An aspartate at the end of a short helix lies at the heart of this site, where all three binding loops (CDRs) of a nanobody converge. It belongs to the target, a rhodanese domain protein from Dethiosulfovibrio. All structures and binding effects described here are computed, and none is measured.

The target sequence: MTAINTKEFCKLMKQEGTFIVDVREAEQYADAHIKNAFNIPSDEVIECSDDLPKEEKILVVCGDGETSKTIAEELKGKGFDASYLEGGIEKGWKAFKLPTAHSCAT

The starting nanobody: EVQLVESGGGLVQTGDSLRLSCAASGSDVSKKSVAWFRQAPGKQRELVARVFRNGILHYADFAKVRFTISRDTAKQTVYLQMSSLRPEDTAVYYCAVTEDGRYYWGQGTQVTVSS

Folding the sequences together gives this model.
């Protein structure tokens, strides 16, 4: 099941071996992101996936869910257990009034 | 065949620094993704930092300011420099290498941070 809603996302993100990948631009990520999500630009995620073990579940997020859908489907084609947040951060995560983290990376 | 040995842990005080080392054999860490994880008592193992084969660095939010991952390819050693340590950093720290689509783990090194 590639698309997941916010409640399912919250459940999965608490499991060991789950990685959250935010594929937005670095500025959007730094401004507000889901806690412990990693920022990997969308054009690099597939290449970086070659360095990840297949047993990890990958949760992909973007602003509205469209780019992350494409990436999650590609990762599934490579054999990963990958899903994306339906509605992304703006319509999924924030619609549940869930908190975001701020990165003032120096 | 892949063997990882962590060292450098110990008992320190809040505000101290430590450098953890991970000596690798049976794997070329310059050509692999390498990561540090930690596990505190009663908690799930969590990623601290990862360096990808292509040099991209990823840090957990708690680590981005205070911790630095690096590697010395000549020594086949991976480091985690930790600064401004806090009691919540108390955990067993593990290094890991991704090889053949799976993690290989070291035995871990204990870091204890007292008030």
């Amino acid at each position: 099941m590639t698309a997941i809603n916010t409640k399912e996302f919250c459940k999965l993100m608490k499991q060991e071996g789950t990685f959250i990948v935010d594929v937005r631009e670095a500025e959007q990520y730094a401004d507000a992101h889901i806690k412990n999500a990693f920022n990997i630009p969308s054009d690099e995620v597939i290449e970086c996936s070659d360095d990840l073990p297949k047993e990890e579940k990958i949760l992909v997020v973007c602003g509205d869910g469209e780019t992350s859908k494409t990436i999650a489907e590609e990762l599934k084609g490579k054999g990963f257990d990958a899903s994306y947040l339906e509605g992304g951060i703006e319509k999924g995560w924030k619609a549940f009034k869930l908190p975001t983290a701020h990165s003032c990376a120096t | 065949e892949v063997q990882l040995v962590e060292s450098g842990g110990g008992l320190v005080q809040t505000g101290d620094s430590l450098r953890l080392s991970c000596a690798a054999s049976g794997s070329d860490v310059s050509k692999k993704s390498v990561a540090w994880f930690r596990q505190a008592p009663g908690k799930q193992r969590e990623l601290v930092a990862r360096v990808f084969r292509n040099g991209i660095l990823h840090y957990a939010d708690f680590a981005k300011v205070r911790f630095t991952i690096s590697r010395d390819t000549a020594k086949q050693t991976v480091y985690l420099q930790m600064s401004s340590l806090r009691p919540e950093d108390t955990a067993v720290y593990y290094c890991a290498v991704t090889e053949d689509g799976r993690y290989y783990w070291g035995q871990g090194t204990q870091v204890t941070v007292s008030s």

Numbering runs sequentially along each chain and follows no antibody scheme. The target's aspartate, Asp51, meets the binder's Ser33 in CDR1, Phe52 and Arg53 in CDR2, and Thr98 in CDR3. On one side of it, the target offers a largely nonpolar surface made of Phe38, Ile40, Cys48 and Leu52. On the other, a target loop runs from Pro53 to Glu56. Each mutant is made from the best design so far and compared with it.

Thr98Met, in CDR3, is predicted to weaken binding greatly. The threonine hydrogen-bonds to the backbone of the target's Asp51 and nestles against Asp51, Leu52 and Pro53. Methionine is longer and has no hydroxyl, so it probably sacrifices both fit and bond. The mutant cannot be placed reliably on the target.

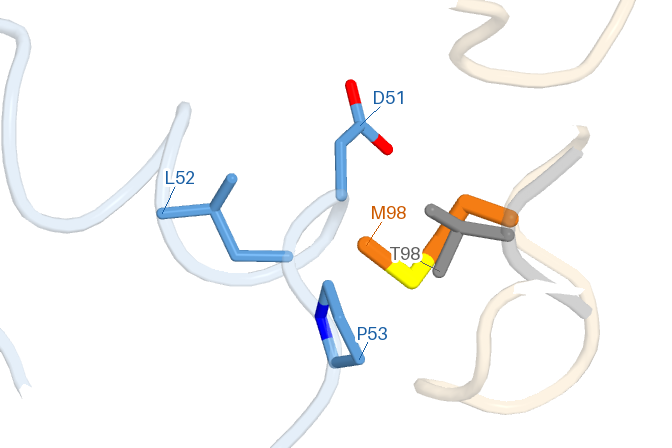
Thr98Met overlaid on the earlier pose, with the old side chain gray, the new one orange and target residues Asp51, Leu52 and Pro53 blue. Each close-up shows one of several predicted models, with close polar atoms joined by dashes; the discussion ignores those that don't recur across predictions.

Gly101Tyr, also in CDR3, comes out ahead in the prediction. Glycine offers only a backbone-to-backbone hydrogen bond with the target's Lys54. Tyrosine keeps it, adds a hydrogen bond to the target's Asp50, and lies against Asp50, Lys54 and Phe80. The gain plausibly comes from covering unused surface, and the mutation is carried forward.

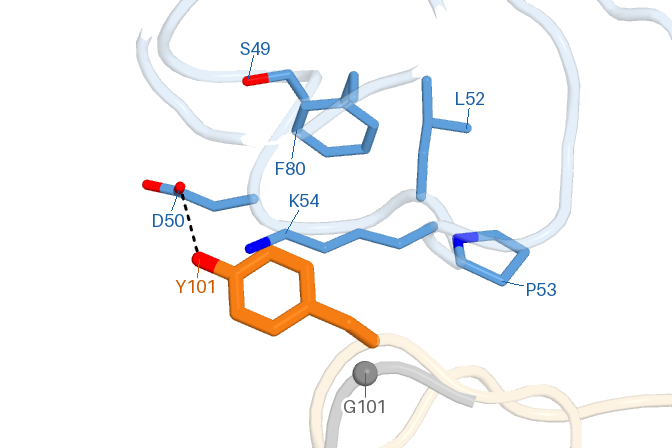
Gly101Tyr with the target's Asp50, Lys54 and Phe80.

Thr98Ile is expected to reduce affinity. Isoleucine is branched like threonine, yet retains only the contact with the target's Asp51, giving up the hydrogen bond and the contacts with Leu52 and Pro53. The binder's Arg50 also loses touch with Leu52. A similar shape apparently cannot replace the hydroxyl.

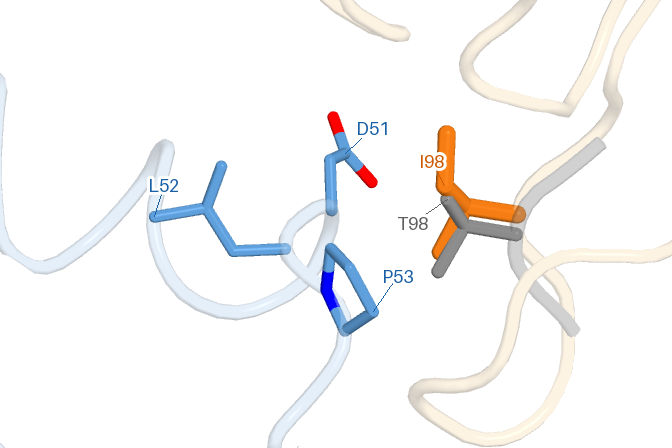
Thr98Ile beside target residues Asp51, Leu52 and Pro53.

Arg50Thr, in CDR2, falls far behind in the prediction. Arginine rests against the target's Leu52 and forms a salt bridge with Glu56. Threonine has neither the reach nor the charge to do the same, which may be why no dependable complex emerges.

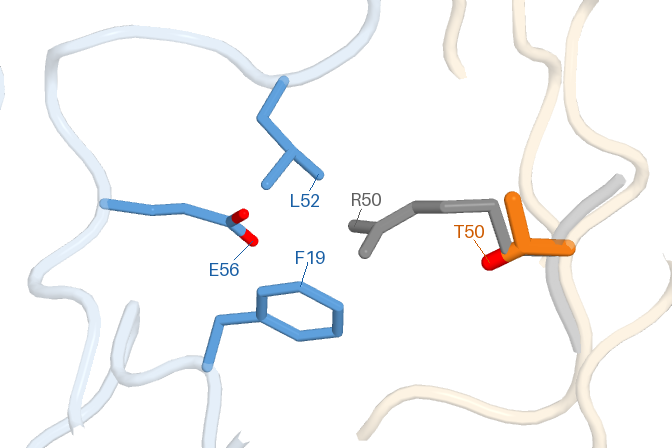
Arg50Thr overlaid on the earlier pose, near the target's Phe19, Leu52 and Glu56.

Phe52Glu is predicted to diminish binding sharply. This CDR2 ring sits among the target's Ile40, Cys48, Asp51 and Leu52. The mutant's placement is uncertain, but glutamate would bring a negative charge into a mostly nonpolar patch beside an aspartate, probably paying for both lost hydration and repulsion.

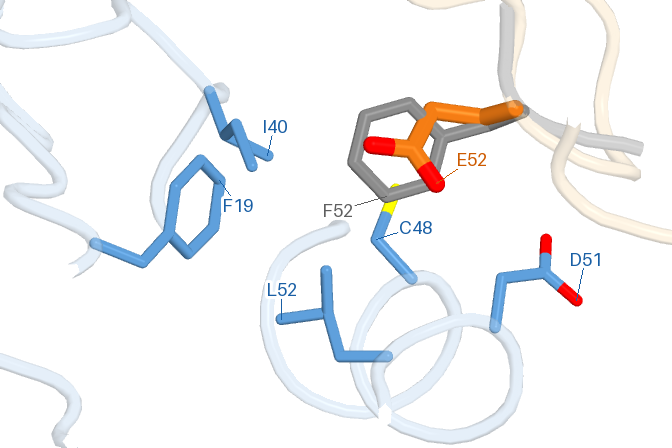
Phe52Glu on the earlier pose, among the target's Ile40, Cys48, Asp51 and Leu52.

Tyr103Ile is far inferior by the score. In CDR3, the tyrosine leans on the target's Pro53 and Glu56 and hydrogen-bonds to the latter. Isoleucine yields no trustworthy binding mode, perhaps because it lacks both the flat ring that suits a proline and the hydroxyl that suits a carboxylate.

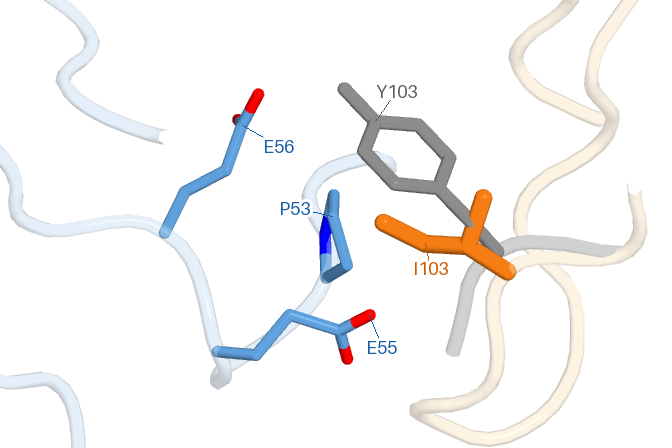
Tyr103Ile superposed on the earlier pose, with the target's Pro53, Glu55 and Glu56.

With Asn54Tyr, affinity is expected to drop steeply. The CDR2 asparagine only grazes the target's Cys48 and Asp51, and the mutant has no reliable placement, so the contacts do not explain the loss. A bulky ring might crowd the target's helix or alter the binder's loop.

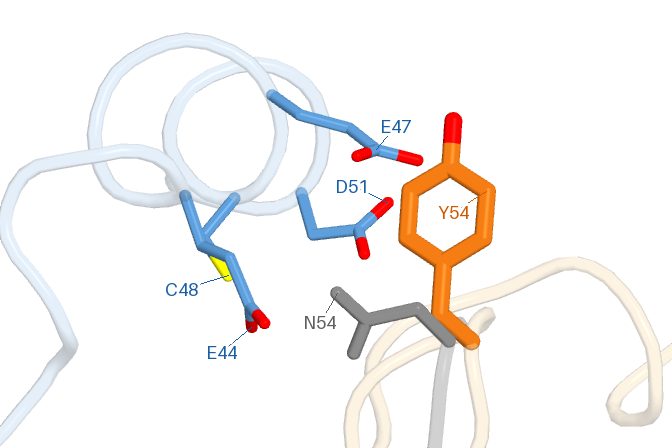
Asn54Tyr on the earlier pose, near the target's Glu44, Glu47, Cys48 and Asp51.

Arg50Ile is predicted to weaken binding severely. Isoleucine could in principle suit the target's Leu52, but it cannot pair with Glu56 as arginine does, and no convincing complex results. Taken with the threonine mutant, this suggests that short, branched side chains serve poorly here, whether polar or not.

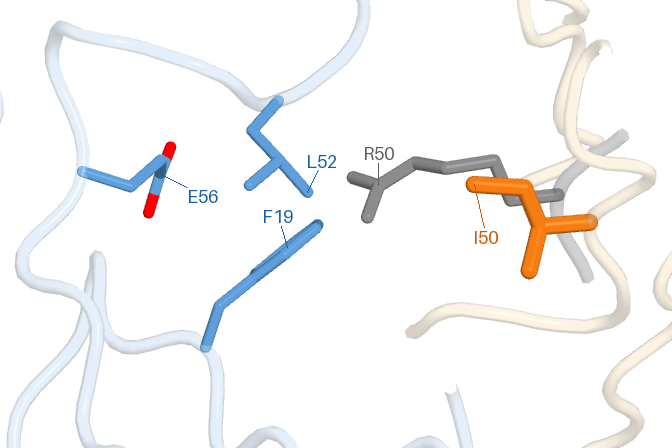
Arg50Ile with target residues Phe19, Leu52 and Glu56.

Tyr101Lys comes out far behind in the prediction. Lysine might seem a natural partner for the target's Asp50, but the mutant finds no well-defined position. The tyrosine's broad contact with the target's Asp50, Lys54 and Phe80 is probably worth more, and a positive charge may be unwelcome beside Lys54.

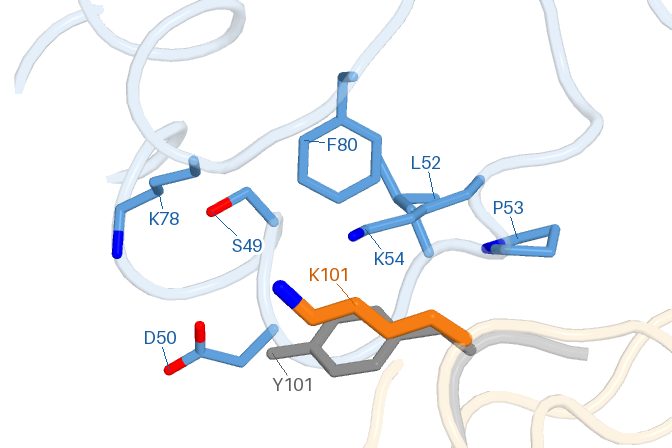
Tyr101Lys among the target's Asp50, Lys54, Lys78 and Phe80.

His58Tyr, in CDR2, is expected to reduce affinity greatly. Histidine lies against Phe38 and Ile40 on a target strand and hydrogen-bonds to the backbone of Asn39 between them. The mutant's geometry is unresolved, but tyrosine is probably too long to make that bond from the same position.

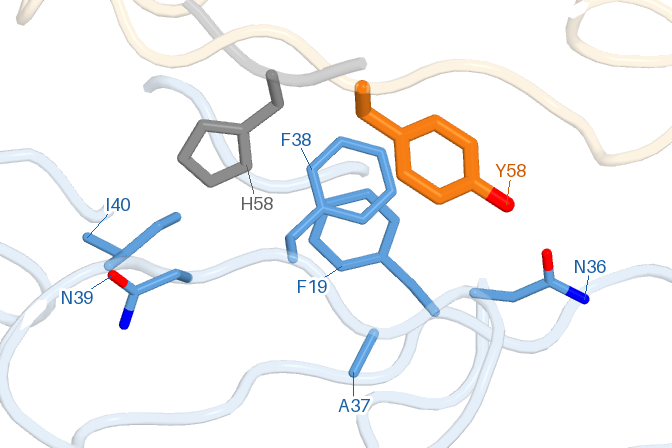
His58Tyr beside the target's Phe38, Asn39 and Ile40.

By the score, Thr98Ala is much inferior. Alanine cannot supply threonine's side-chain hydrogen bond to the target's Asp51 backbone, and it gives no credible complex. Since larger, similarly branched and smaller replacements all lose ground, the missing hydroxyl is the likeliest common cause.

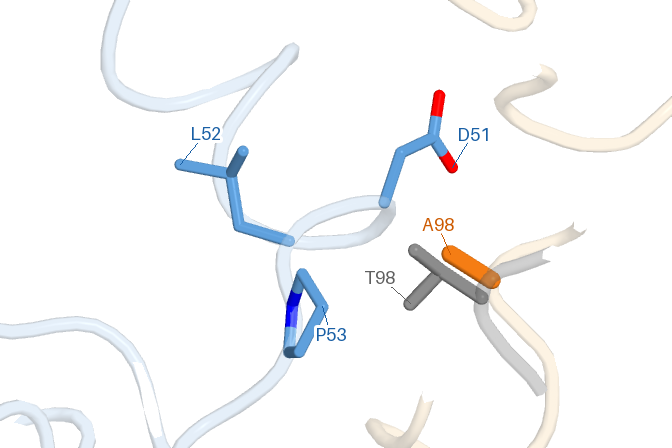
Thr98Ala with the target's Asp51, Leu52 and Pro53.

Phe52Asn is predicted to diminish binding heavily. Small, polar asparagine is a poor substitute for a ring against the target's Ile40, Cys48 and Leu52, and the bound arrangement is left in doubt. Because this neutral residue fares badly as well as glutamate, lost nonpolar contact is a better shared explanation than charge.

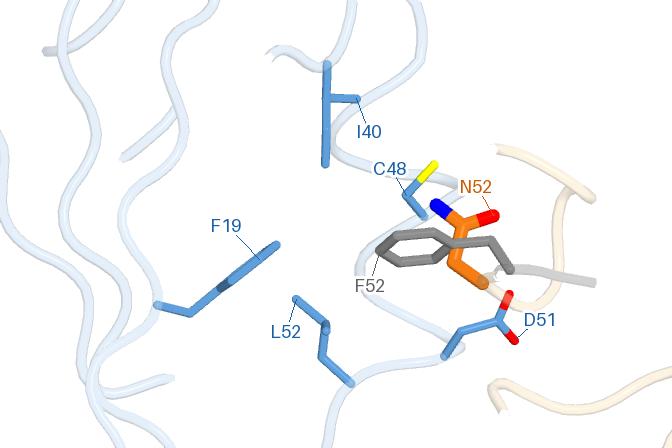
Phe52Asn overlaid on the earlier pose, with the target's Ile40, Cys48, Asp51 and Leu52.

Arg53Tyr lands far behind in the prediction. This CDR2 arginine lies along the target's Asp51, holding it with a salt bridge and a hydrogen bond from its own backbone. Tyrosine could in principle keep the backbone bond but not the charge pairing, a plausible reason why the mutant cannot be positioned with any certainty.

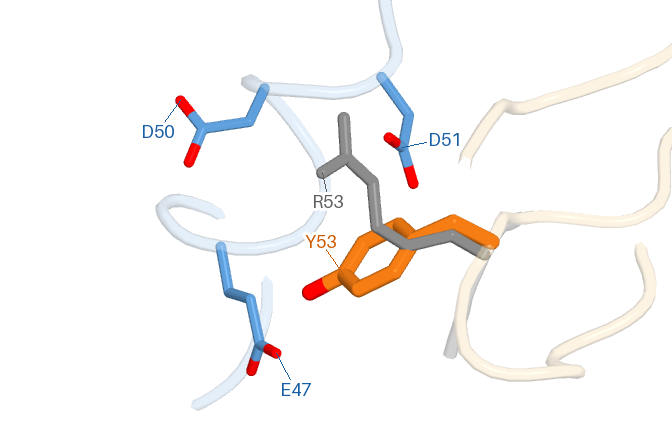
Arg53Tyr on the earlier pose, near the target's Glu47, Asp50 and Asp51.

His58Asn is predicted to strengthen binding greatly, and it joins Tyr101 in the best design so far. Asparagine keeps the contact with the target's Phe38 and the hydrogen bond to the Asn39 backbone, while letting go of Ile40. Elsewhere, the binder's Asn54 gains a hydrogen bond to the target's Glu44, and the binder's Ala60 meets Phe38. The binder's Arg50, however, loses both its contact with the target's Leu52 and its salt bridge to Glu56. The smaller side chain may let CDR2 settle differently against the strand, in an exchange that is favorable overall.

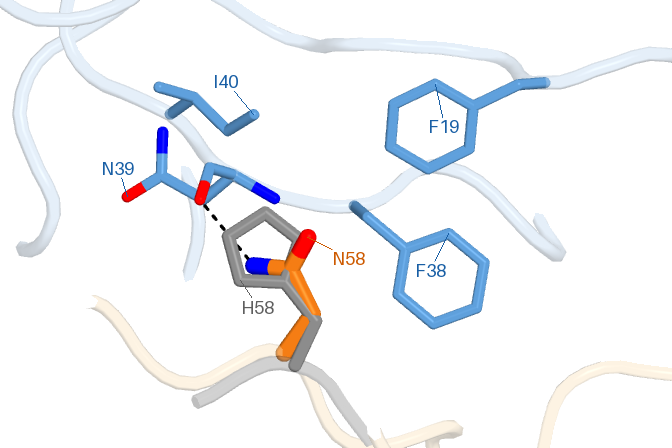
His58Asn with target residues Phe19, Phe38, Asn39 and Ile40.

Ser33Arg, in CDR1, is expected to reduce affinity drastically. Serine touches the target's Asp51, whereas the arginine mutant has no dependable binding mode. The charges are complementary, but the binder's Arg53 already pairs with that aspartate, and there may be no room for another long cation.

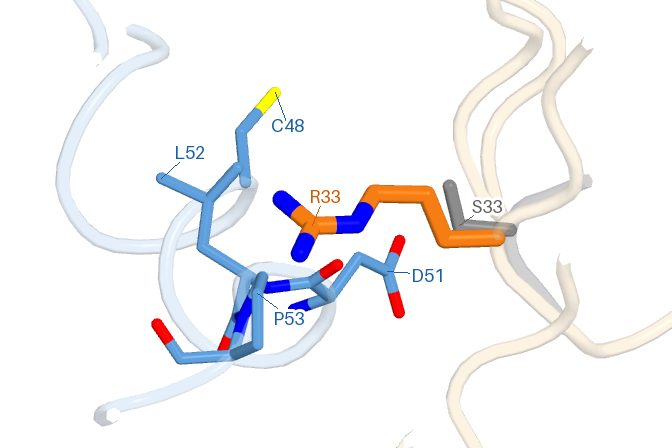
Ser33Arg superposed on the earlier pose, with the target's Cys48, Asp51, Leu52 and Pro53.

Asn58Phe is far inferior by the score. Phenylalanine touches the target's Asn36 and Phe38 but forfeits the hydrogen bond to the Asn39 backbone. The binder's Asn54 and Ala60 also lose their respective contacts with the target's Glu44 and Phe38. Across asparagine, histidine, tyrosine and phenylalanine, the position appears to favor a compact side chain that can bond to the strand.

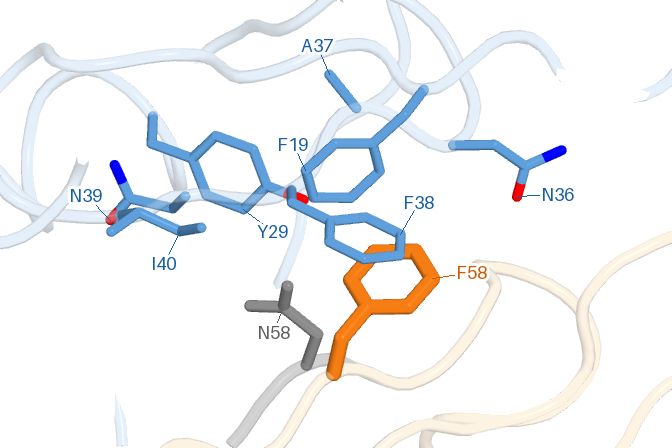
Asn58Phe beside the target's Asn36, Phe38, Asn39 and Ile40.

Ser33His leaves predicted binding about the same. Histidine keeps the contact with the target's Asp51 and adds a hydrogen bond to its backbone, while the binder's Thr98 parts from the target's Leu52. Gain and loss may cancel, and serine is retained.

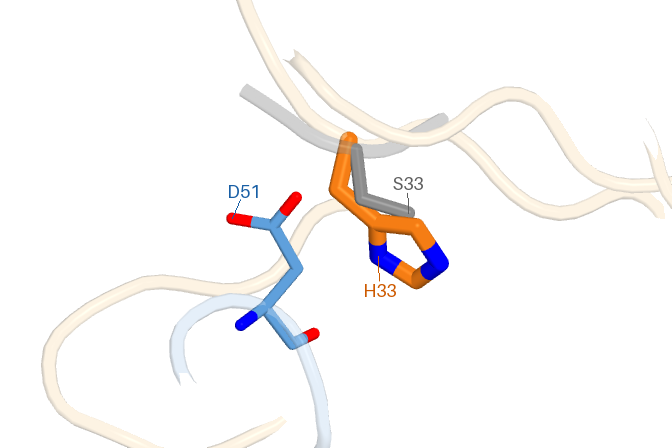
Ser33His next to the target's Asp51.

Ser33Ala comes out roughly level in the prediction. Alanine touches the target's Asp51 just as serine does, suggesting that this hydroxyl, unlike that of the binder's Thr98, contributes little. Serine again stays.

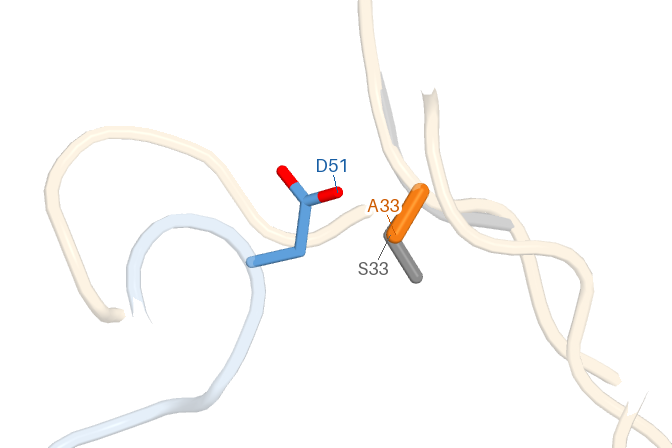
Ser33Ala with target residue Asp51.

The best design overall is His58Asn/Gly101Tyr, which is predicted to bind far more strongly than the starting nanobody and has a confidently modelled interface.

Its sequence: EVQLVESGGGLVQTGDSLRLSCAASGSDVSKKSVAWFRQAPGKQRELVARVFRNGILNYADFAKVRFTISRDTAKQTVYLQMSSLRPEDTAVYYCAVTEDYRYYWGQGTQVTVSS

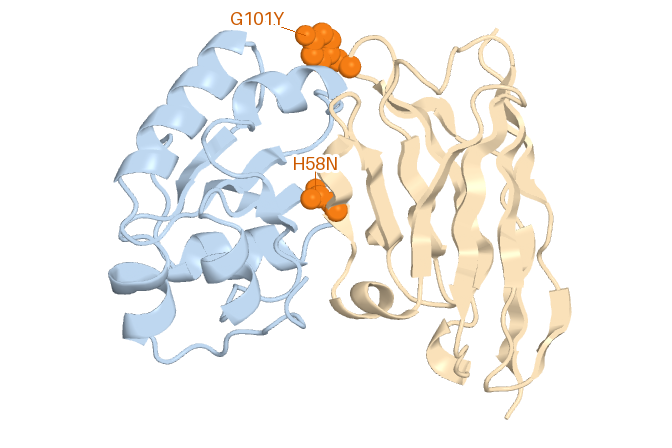
The whole final complex, with the target pale blue, the binder pale orange and the His58Asn/Gly101Tyr side chains as orange spheres.

Against this target, the predictions favor a binder that surrounds Asp51 and covers the nonpolar surface beside it. On the binder, that means arginine at 53 for the salt bridge, threonine at 98 for the bond to the aspartate's backbone, and phenylalanine at 52 over the target's Ile40, Cys48 and Leu52. In CDR3, tyrosines at 101 and 103 combine ring contact with hydrogen bonds to the target's Asp50 and Glu56. Binder position 58 does best with a compact asparagine that bonds to the target's Asn39 backbone, while position 33 accepts serine, alanine or histidine.

The predictions disfavor small polar or acidic residues at binder position 52, nonpolar ones at 98, large rings at 54 and 58, and giving up the charge at 53 or the tyrosine at 103. The binder's Arg50 is prudent to keep, although its replacements were tried only while its salt bridge was present. Acidic as the site is, added positive charge is no shortcut: arginine at binder position 33 and lysine at 101 are both expected to weaken binding greatly.